# Designing a nanobody against a UBX domain-containing protein

The target is a UBX domain-containing protein from Neoptera.

Target sequence: MWSFETGVAETPTYFSLLLRVELNFNQTLRQQQDQAYLESLRADQEKERRRCEERERREGEARQQREKELEEQYHREEIQRQKIEYQKRIPDEPPSDHPEAVQIVIKLPNGMRLERRFLQSHSLEAVFYYVFCHPASPDTFEIATNFPKRVLNCAPQEGSHIQSLKEAGLRCREVLFVYDLEA

Starting nanobody, numbered sequentially along the chain: QVQLVESGGGLVQAGGSLRLSCAASGLTIRYYNLGWFRQAPGKEREFVAAIFWNGRTYYADSVKGRFTISRDNSKNTQYLQMNSLKPEDTAVYYCAATFAGNPRNPEQMSYWGQGTQVTVSS

Here is the predicted structure of the unmutated complex.
Amino acid sequence: MWSFETGVAETPTYFSLLLRVELNFNQTLRQQQDQAYLESLRADQEKERRRCEERERREGEARQQREKELEEQYHREEIQRQKIEYQKRIPDEPPSDHPEAVQIVIKLPNGMRLERRFLQSHSLEAVFYYVFCHPASPDTFEIATNFPKRVLNCAPQEGSHIQSLKEAGLRCREVLFVYDLEA
Amino acid sequence: QVQLVESGGGLVQAGGSLRLSCAASGLTIRYYNLGWFRQAPGKEREFVAAIFWNGRTYYADSVKGRFTISRDNSKNTQYLQMNSLKPEDTAVYYCAATFAGNPRNPEQMSYWGQGTQVTVSS
């Protein structure tokens, strides 16, 4: 071994190059295997991350929907409670032959038609309570005349005067329209 | 014994921001439609913003994109965030609440706050 290489200066260089090429090939193969492993690990981590994010998103959406349904249930229950309280504030219907009687026809948004007599001296609040207490009425509404449209200020207000039917110009027989403010 | 109390008003330069608060007592705002109104000297009270019990919001055209109404039912408080304020926004601001009335119509509000002054300087 040593003796044959001593006489040719280029022989050690030739073998050294062959060994260098073999070492480079093995090192490249190992790097490719390591890179493939790391890429597989990153893909697994990314898949797990996306799965966790999707689960959390679905859980958040479900919680939000449940909270919305609970708020709607609370509101419906409070509406029913208020209907019971406001029913007590609707004055008795006057006789049809009363000189101050006003026949009020109320058209609900669903097409239903209500009729009730009030006195000209009754507060417009009485009309508001009558509409509010009806099961088919919207939760939030305005009441208006038509031809021309005139919104009636009939909602209860603390410390404020609410017009009577007479003061609002409602006479004999009137048609009022209920508008749903949440539609 | 219902009481609405505004706070957060004051003096601010044009382009600045303020956040108004309206704390309620004697009623549960969760069930109410809420609103903000304002009145400048010599002018009628005007609608600014409303929020329905279900979270739907409405704004006057003059404040759209600059003002945001919100509510925190757990604190029984509503808010008005006012950004990019202009001298024309100078007014007394009132919060108000109604159970079934139109929260954009001041004549349908059942309860009113005392008002808080907002002044926007040039």

All structures and effects on binding described here are computed, so they are plausible estimates rather than measurements.

## Step 1: Gln108 to Tyr

Gln108, in the nanobody's CDR3 loop, rests against the target's Ala155. Changing it to Tyr is predicted to be advantageous, and this variant becomes the working design.

Tyr108 packs against target residues Phe128, Glu142, Val151 and Ala155 and hydrogen-bonds to the backbone of Ile143 and Leu152. The binder's Asn105 also gains a hydrogen bond to target Glu142. Tyrosine probably suits this site because its ring covers nonpolar surface while its hydroxyl reaches polar backbone groups.

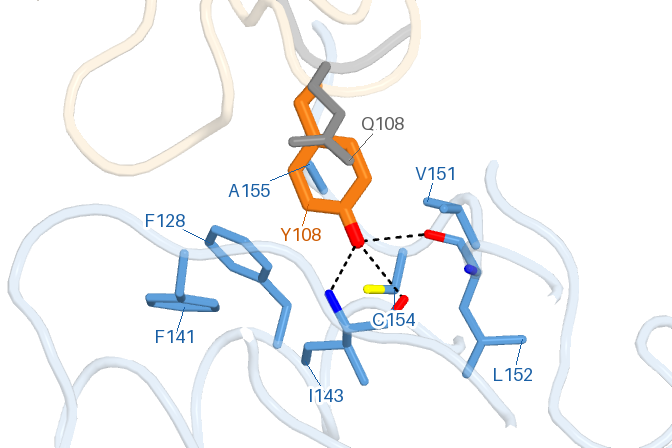
Gln108 to Tyr, with the old side chain in gray, the new one in orange, and target residues including Phe128, Ile143 and Val151 in blue. Here and below, any dashes link polar atoms that lie close in one sampled model; the text follows the consensus of the predictions, so the two can differ.

## Step 2: Phe52 to Pro

In CDR2, Phe52 lies against the target's Thr140, Leu181 and Glu182. With Pro here, predicted affinity is lower, so Phe stays.

Proline touches only Glu182, and the binder's neighboring Trp53 loses its hydrogen bond to that residue. The smaller ring likely covers too little surface, and its constrained backbone may disturb Trp53.

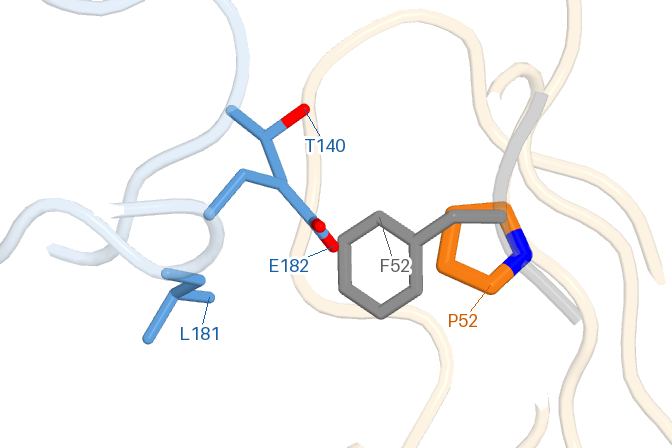
Phe52 to Pro beside target Thr140, Leu181 and Glu182.

## Step 3: Tyr111 to Val

Tyr111 of CDR3 leans on Glu158 in a target loop. The Val variant is less likely to bind, by the model, and is set aside.

Valine makes no lasting target contact, although the binder's Arg56 gains packing against target Glu182. A short, branched side chain apparently cannot reach the surface that the aromatic ring covers.

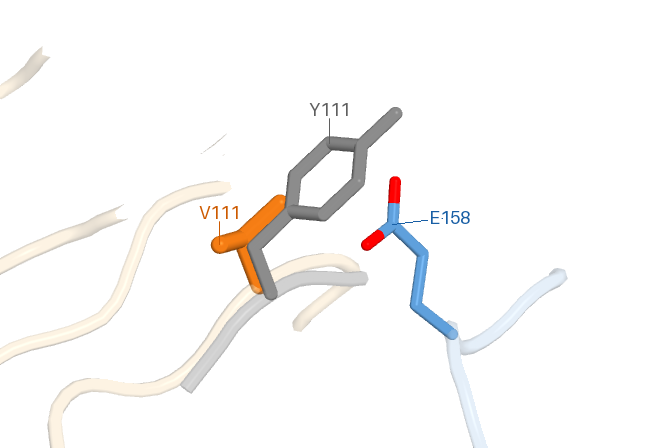
Tyr111 to Val next to target Glu158.

## Step 4: Phe99 to Gln

Phe99 in CDR3 nestles among Glu78, Ile79, Gln82 and Phe132, all on target helices. Changing it to Gln is predicted to be severely damaging.

Glutamine hydrogen-bonds to target Gln82 and Tyr86 but packs only against Gln82. The new polar bonds probably cannot repay the loss of hydrophobic contact with Ile79 and Phe132. The working design keeps Phe99.

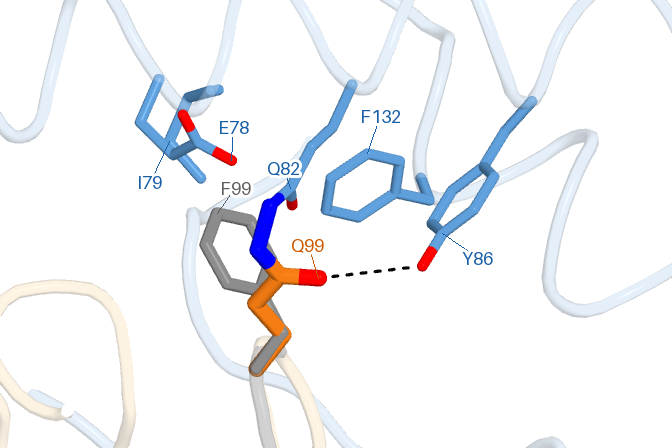
Phe99 to Gln among target Glu78, Ile79, Gln82, Tyr86 and Phe132.

## Step 5: Asn102 to Asp

Asn102 of CDR3 hydrogen-bonds to the target's Glu142 and touches its Leu181. Predicted affinity is far lower with Asp, and the change is dropped.

The model cannot place this variant reliably, so its contacts are unknown. Aspartate has nearly the shape of asparagine, but it replaces a hydrogen-bond donor with a negative charge, which Glu142 would be expected to repel.

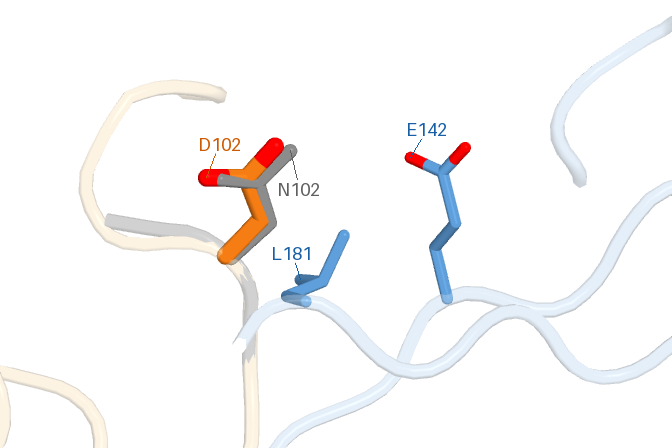
Asn102 to Asp with target Glu142 and Leu181.

## Step 6: Ala100 to Gly and Tyr108 to Gln

Both changes fall in CDR3. Ala100 touches target Phe132 and forms a backbone-to-backbone hydrogen bond with target Phe141, while Tyr108 occupies the site around target Phe128 and Val151. By the model, the double variant is much less likely to bind, and neither change is kept.

Gly100 preserves the backbone bond but loses Phe132. Gln108 reaches only target Ala155, and the binder's Asn105 no longer bonds to target Glu142. Undoing step 1 probably explains part of the loss, but glycine's share cannot be separated out.

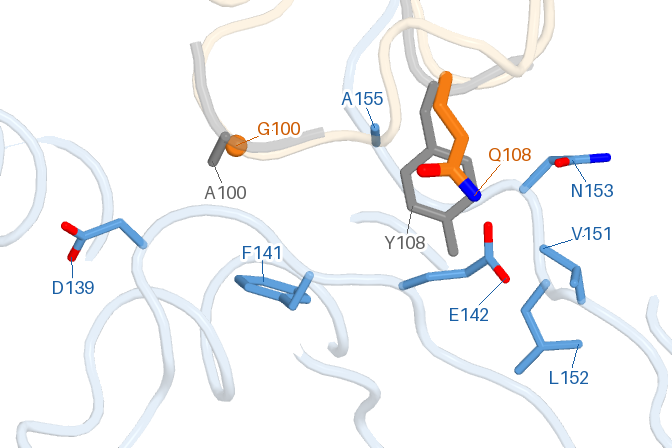
Ala100 to Gly and Tyr108 to Gln near target Phe141, Glu142, Val151 and Ala155.

## Step 7: Asn105 to Lys

In the working design, Asn105 of CDR3 hydrogen-bonds to target Glu142. A change to Lys is predicted to be highly damaging, so Asn remains.

Lysine forms a salt bridge with the same glutamate, and the contacts do not explain the result. Pairing opposite charges evidently does not guarantee a better prediction.

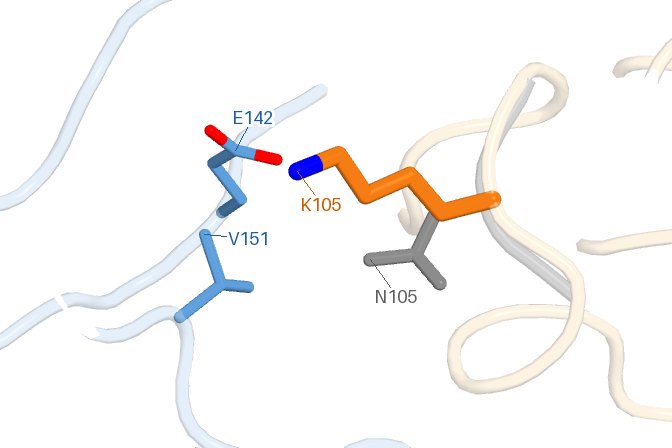
Asn105 to Lys beside target Glu142 and Val151.

## Step 8: Arg56 to Asp and Tyr108 to Lys

Arg56 in CDR2 hydrogen-bonds to the backbone of target Glu182, and Tyr108 contacts the patch around target Phe128 and Val151. With Asp and Lys in their places, predicted affinity is much lower. Both are discarded.

No dependable arrangement of the complex emerges. Asp56 would bring a negative charge toward Glu182, and Lys108 would put a charge on largely nonpolar surface. Either could be responsible.

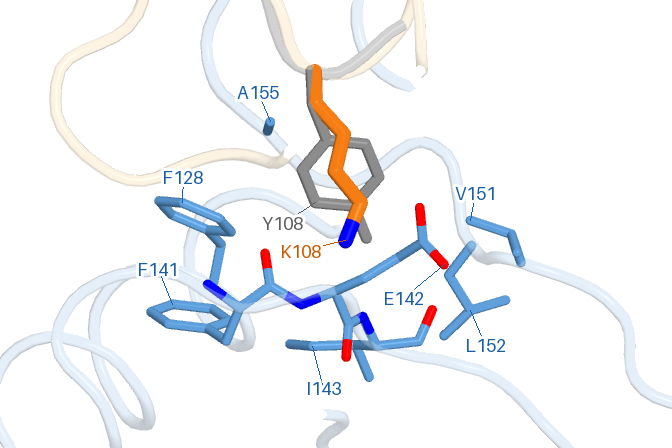
Tyr108 to Lys, with the variant laid onto the earlier design's pose, near target Phe128, Glu142 and Val151.

## Step 9: Asn102 to Ile and Tyr111 to Asn

Within CDR3, Asn102 contacts target Glu142 and Leu181, and Tyr111 lies against target Glu158. Together, the changes are predicted to be strongly damaging and are not carried forward.

The binder's position is too uncertain to assign contacts. Isoleucine's side chain cannot donate a hydrogen bond and asparagine lacks a broad ring, so both may contribute, consistent with steps 3 and 5.

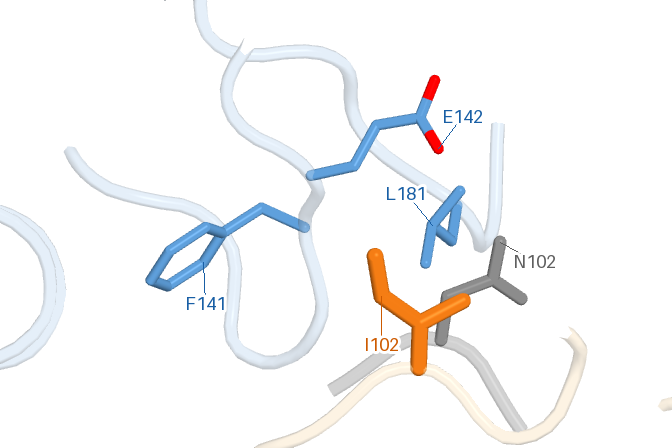
Asn102 to Ile with target Phe141, Glu142 and Leu181.

## Step 10: Tyr31 to Asp and Pro106 to Ile

Tyr31 of CDR1 lies along a target helix at Tyr74, His75 and Glu78, whereas Pro106 of CDR3 only grazes target Gln157. The model rates this variant far less likely to bind, and the working design stands.

Asp31 now touches only Glu78, bringing like charges together, and the binder's Arg30 loses its salt bridge to target Glu71. Ile106 remains marginal to the interface. Repulsion and lost packing at position 31 are plausible causes, though removing proline could also loosen CDR3.

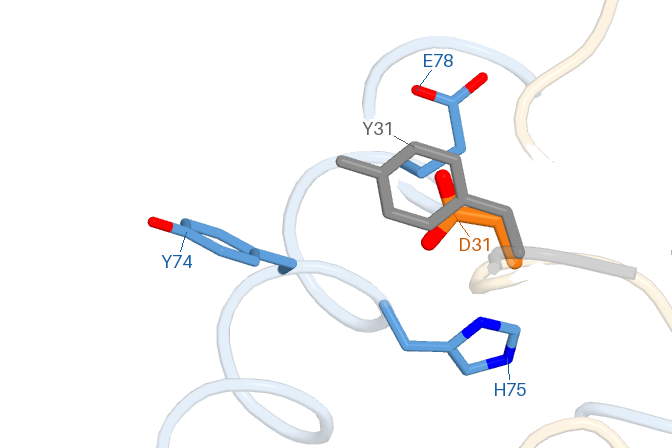
Tyr31 to Asp against target Tyr74, His75 and Glu78.

## Step 11: Asn33 to Glu

Asn33 in CDR1 forms a hydrogen bond with target Thr140. Glu gives a much lower predicted affinity and is rejected.

Glutamate touches Thr140 without bonding to it, and the bond between binder Asn105 and target Glu142 disappears. A longer, negative side chain probably fits poorly beside a threonine that lies close to the target's Asp139 and Glu142.

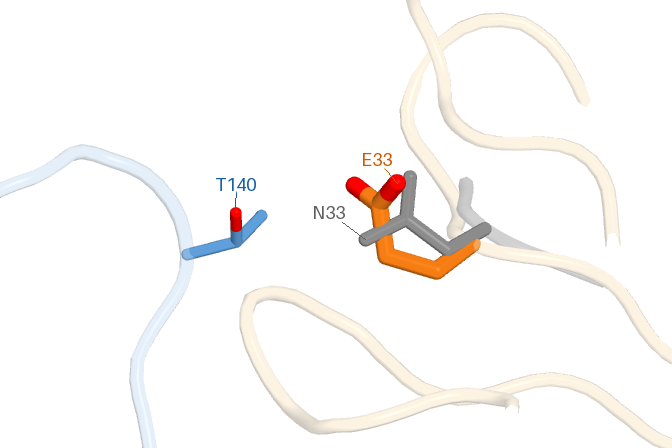
Asn33 to Glu next to target Thr140.

## Step 12: Gly101 to Phe

Gly101 of CDR3 makes only glancing contact with target Thr140, Phe141 and Leu181. Introducing Phe is predicted to be very damaging, so Gly is retained.

The model finds no trustworthy placement for the variant. There may be no room for a ring, or the loop may need a backbone shape that glycine adopts most easily.

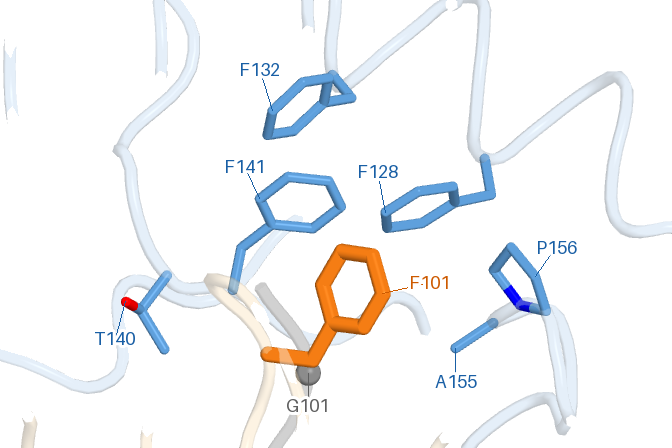
Gly101 to Phe with target residues including Phe128, Phe132, Thr140 and Phe141.

## Step 13: Tyr31 to Trp and Tyr108 to Thr

Tyr31 covers target Tyr74, His75 and Glu78, while Tyr108 packs near target Val151 and bonds to the adjacent backbone. With Trp and Thr, the nanobody is far less likely to bind, by the model. Neither is adopted.

The predicted complex is too uncertain to interpret. Threonine is probably too short to do tyrosine's work, and tryptophan may be too bulky, but their effects are not isolated.

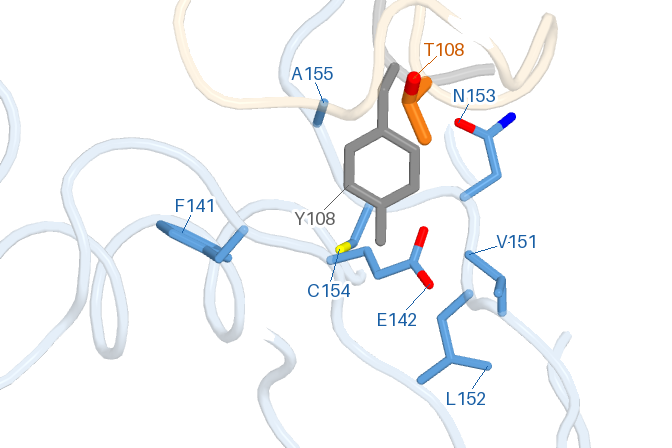
Tyr108 to Thr near target Glu142, Val151, Leu152 and Ala155.

## Step 14: Ala100 to Arg

Ala100 sets its methyl group against target Phe132 and pairs its backbone with target Phe141. Predicted affinity is far lower with Arg, and Ala stays.

Arginine loses both interactions, instead bonding to target Gln82 and touching target Phe128 and Ala155. The binder shifts: its Trp53 gains contact with target Ile79, its Asn33 loses the bond to target Thr140, and CDR2 rearranges its contacts around target Glu182. The long side chain seems to fit only by displacing the nanobody.

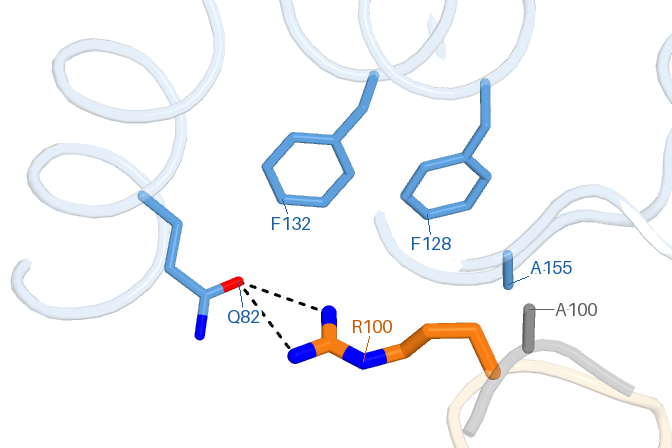
Ala100 to Arg, with the old binder laid onto the new pose, beside target Gln82, Phe128, Phe132 and Ala155.

## Step 15: Ala100 to Asn and Ser110 to His

Ala100 contacts target Phe132 and Phe141. Ser110, also in CDR3, bonds to the target backbone at Pro156 through its side chain and at Glu158 through its own backbone. The pair of changes is predicted to be severely damaging and is dropped.

These interactions all survive, while Asn100 adds packing against target Phe128 and His110 against target Pro156 and Gln157. The contacts offer no clear explanation, although crowding or burial of a polar amide among aromatic rings is possible.

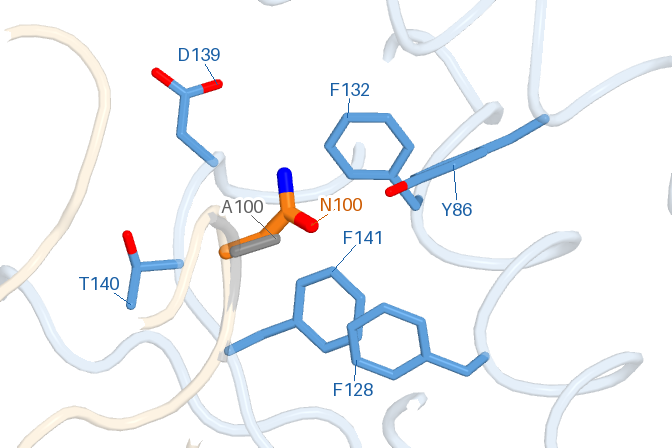
Ala100 to Asn among target Phe128, Phe132 and Phe141.

## Step 16: Tyr31 to Phe and Ser110 to Ala

Each change removes a hydroxyl, one from the ring resting on target Tyr74, His75 and Glu78, the other from the serine bonded to target Pro156. Predicted affinity is higher, and both changes enter the working design.

Phe31 keeps the helix contacts, and Ala110 keeps the backbone bond to target Glu158 while giving up the bond to Pro156. The binder's Glu107 gains a hydrogen bond to target Gln157, and its Asn105 loses the one to target Glu142. Perhaps the hydroxyls cost more to strip of water than they return, but neither change can be credited alone.

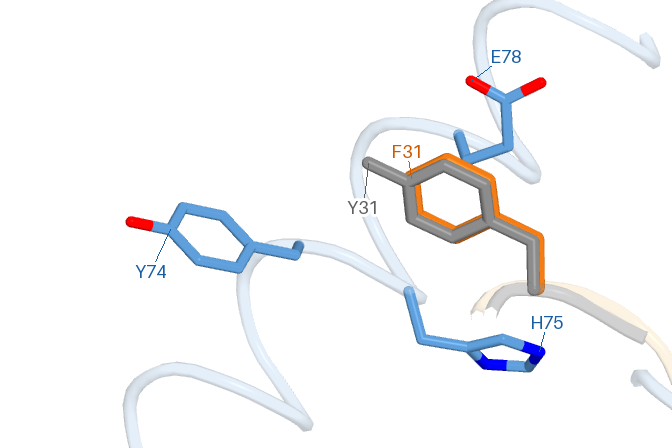
Tyr31 to Phe against target Tyr74, His75 and Glu78.

## Step 17: Ala100 to Ile and Tyr108 to Ser

This step enlarges Ala100, beside target Phe132 and Phe141, and shrinks Tyr108, beside target Phe128 and Val151. By the model, the variant is much less likely to bind than the working design and is set aside.

Ile100 touches Phe128 and Phe132 but loses the backbone bond to Phe141, and the binder's Phe99 loses contact with Phe132. Ser108 merely brushes target Ala155 and Gln157. Crowding at one position and an emptied site at the other may both matter.

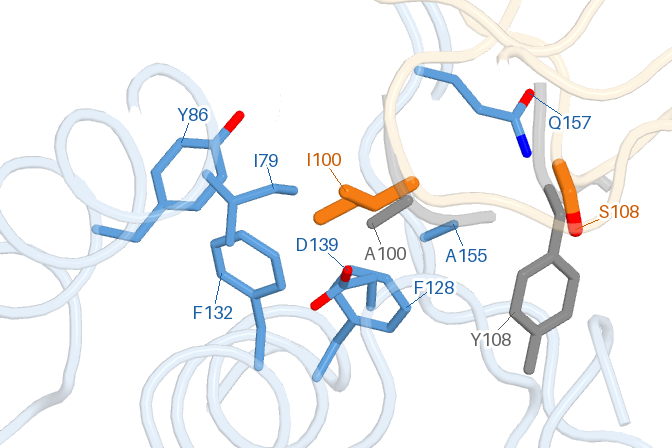
Ala100 to Ile and Tyr108 to Ser near target Phe128, Phe132, Ala155 and Gln157.

## Step 18: Glu107 to Gln and Tyr108 to Leu

Glu107 in CDR3 touches target Asn153 and bonds to target Gln157, while Tyr108 ties its packing site to the backbone of target Ile143 and Leu152. The combination is predicted to be highly damaging and is not kept.

Gln107 retains only its backbone bond to Gln157. Leu108 still touches target Glu142 and Ala155 but loses Phe128, Val151 and the hydrogen bonds. Hydrophobicity alone seems insufficient at position 108, though the change at 107 may share the blame.

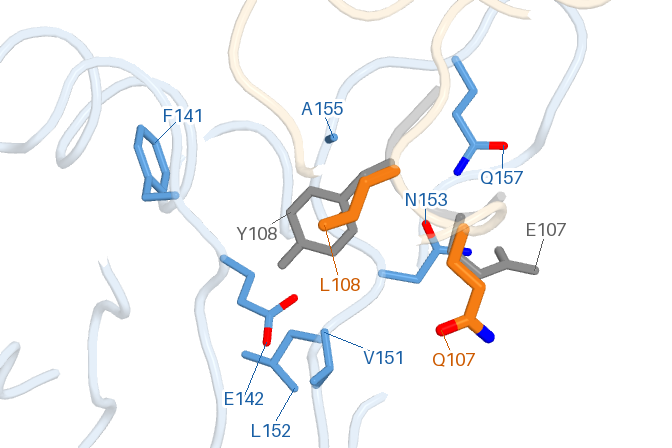
Glu107 to Gln and Tyr108 to Leu beside target Glu142, Asn153, Ala155 and Gln157.

## What this target wants from a binder

The best design comes from step 16 and carries Gln108 to Tyr, Tyr31 to Phe and Ser110 to Ala. Its predicted affinity is far higher than that of the starting nanobody, and its interface is modelled with confidence.

Final sequence: QVQLVESGGGLVQAGGSLRLSCAASGLTIRFYNLGWFRQAPGKEREFVAAIFWNGRTYYADSVKGRFTISRDNSKNTQYLQMNSLKPEDTAVYYCAATFAGNPRNPEYMAYWGQGTQVTVSS

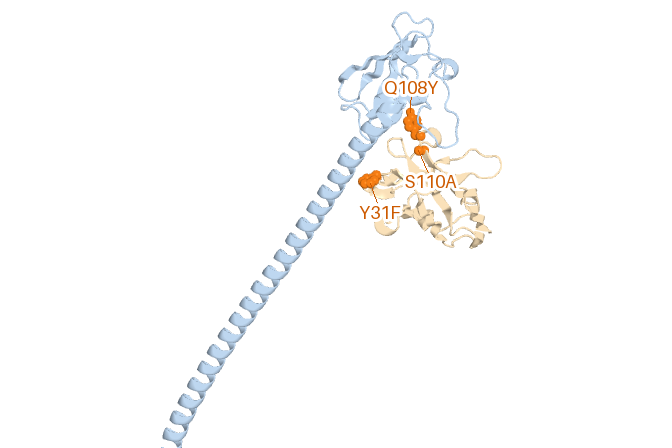
The whole final complex, with the target in pale blue, the binder in pale orange and the side chains that differ from the start as orange spheres.

The predictions favor aromatic side chains at the main packing positions. The binder's Tyr108 combines packing around target Phe128 and Val151 with hydrogen bonds to the target backbone, and its Phe99 covers target Ile79 and Phe132. Rings at binder positions 31, 52 and 111 extend the interface, as does Trp53, which is never varied.

Between these rings, the model prefers small residues at binder positions 100 and 101, with Ala100 close enough to pair backbones with target Phe141. It favors neutral Asn at 33, 102 and 105, near target Thr140 and Glu142, and Ala110 together with Phe31.

The predictions argue against adding negative charge beside this acidic surface, trading the packing rings for smaller or polar groups, and enlarging positions 100 or 101. Positive charge is no shortcut either, since Lys105 and Arg100 each lower predicted affinity sharply.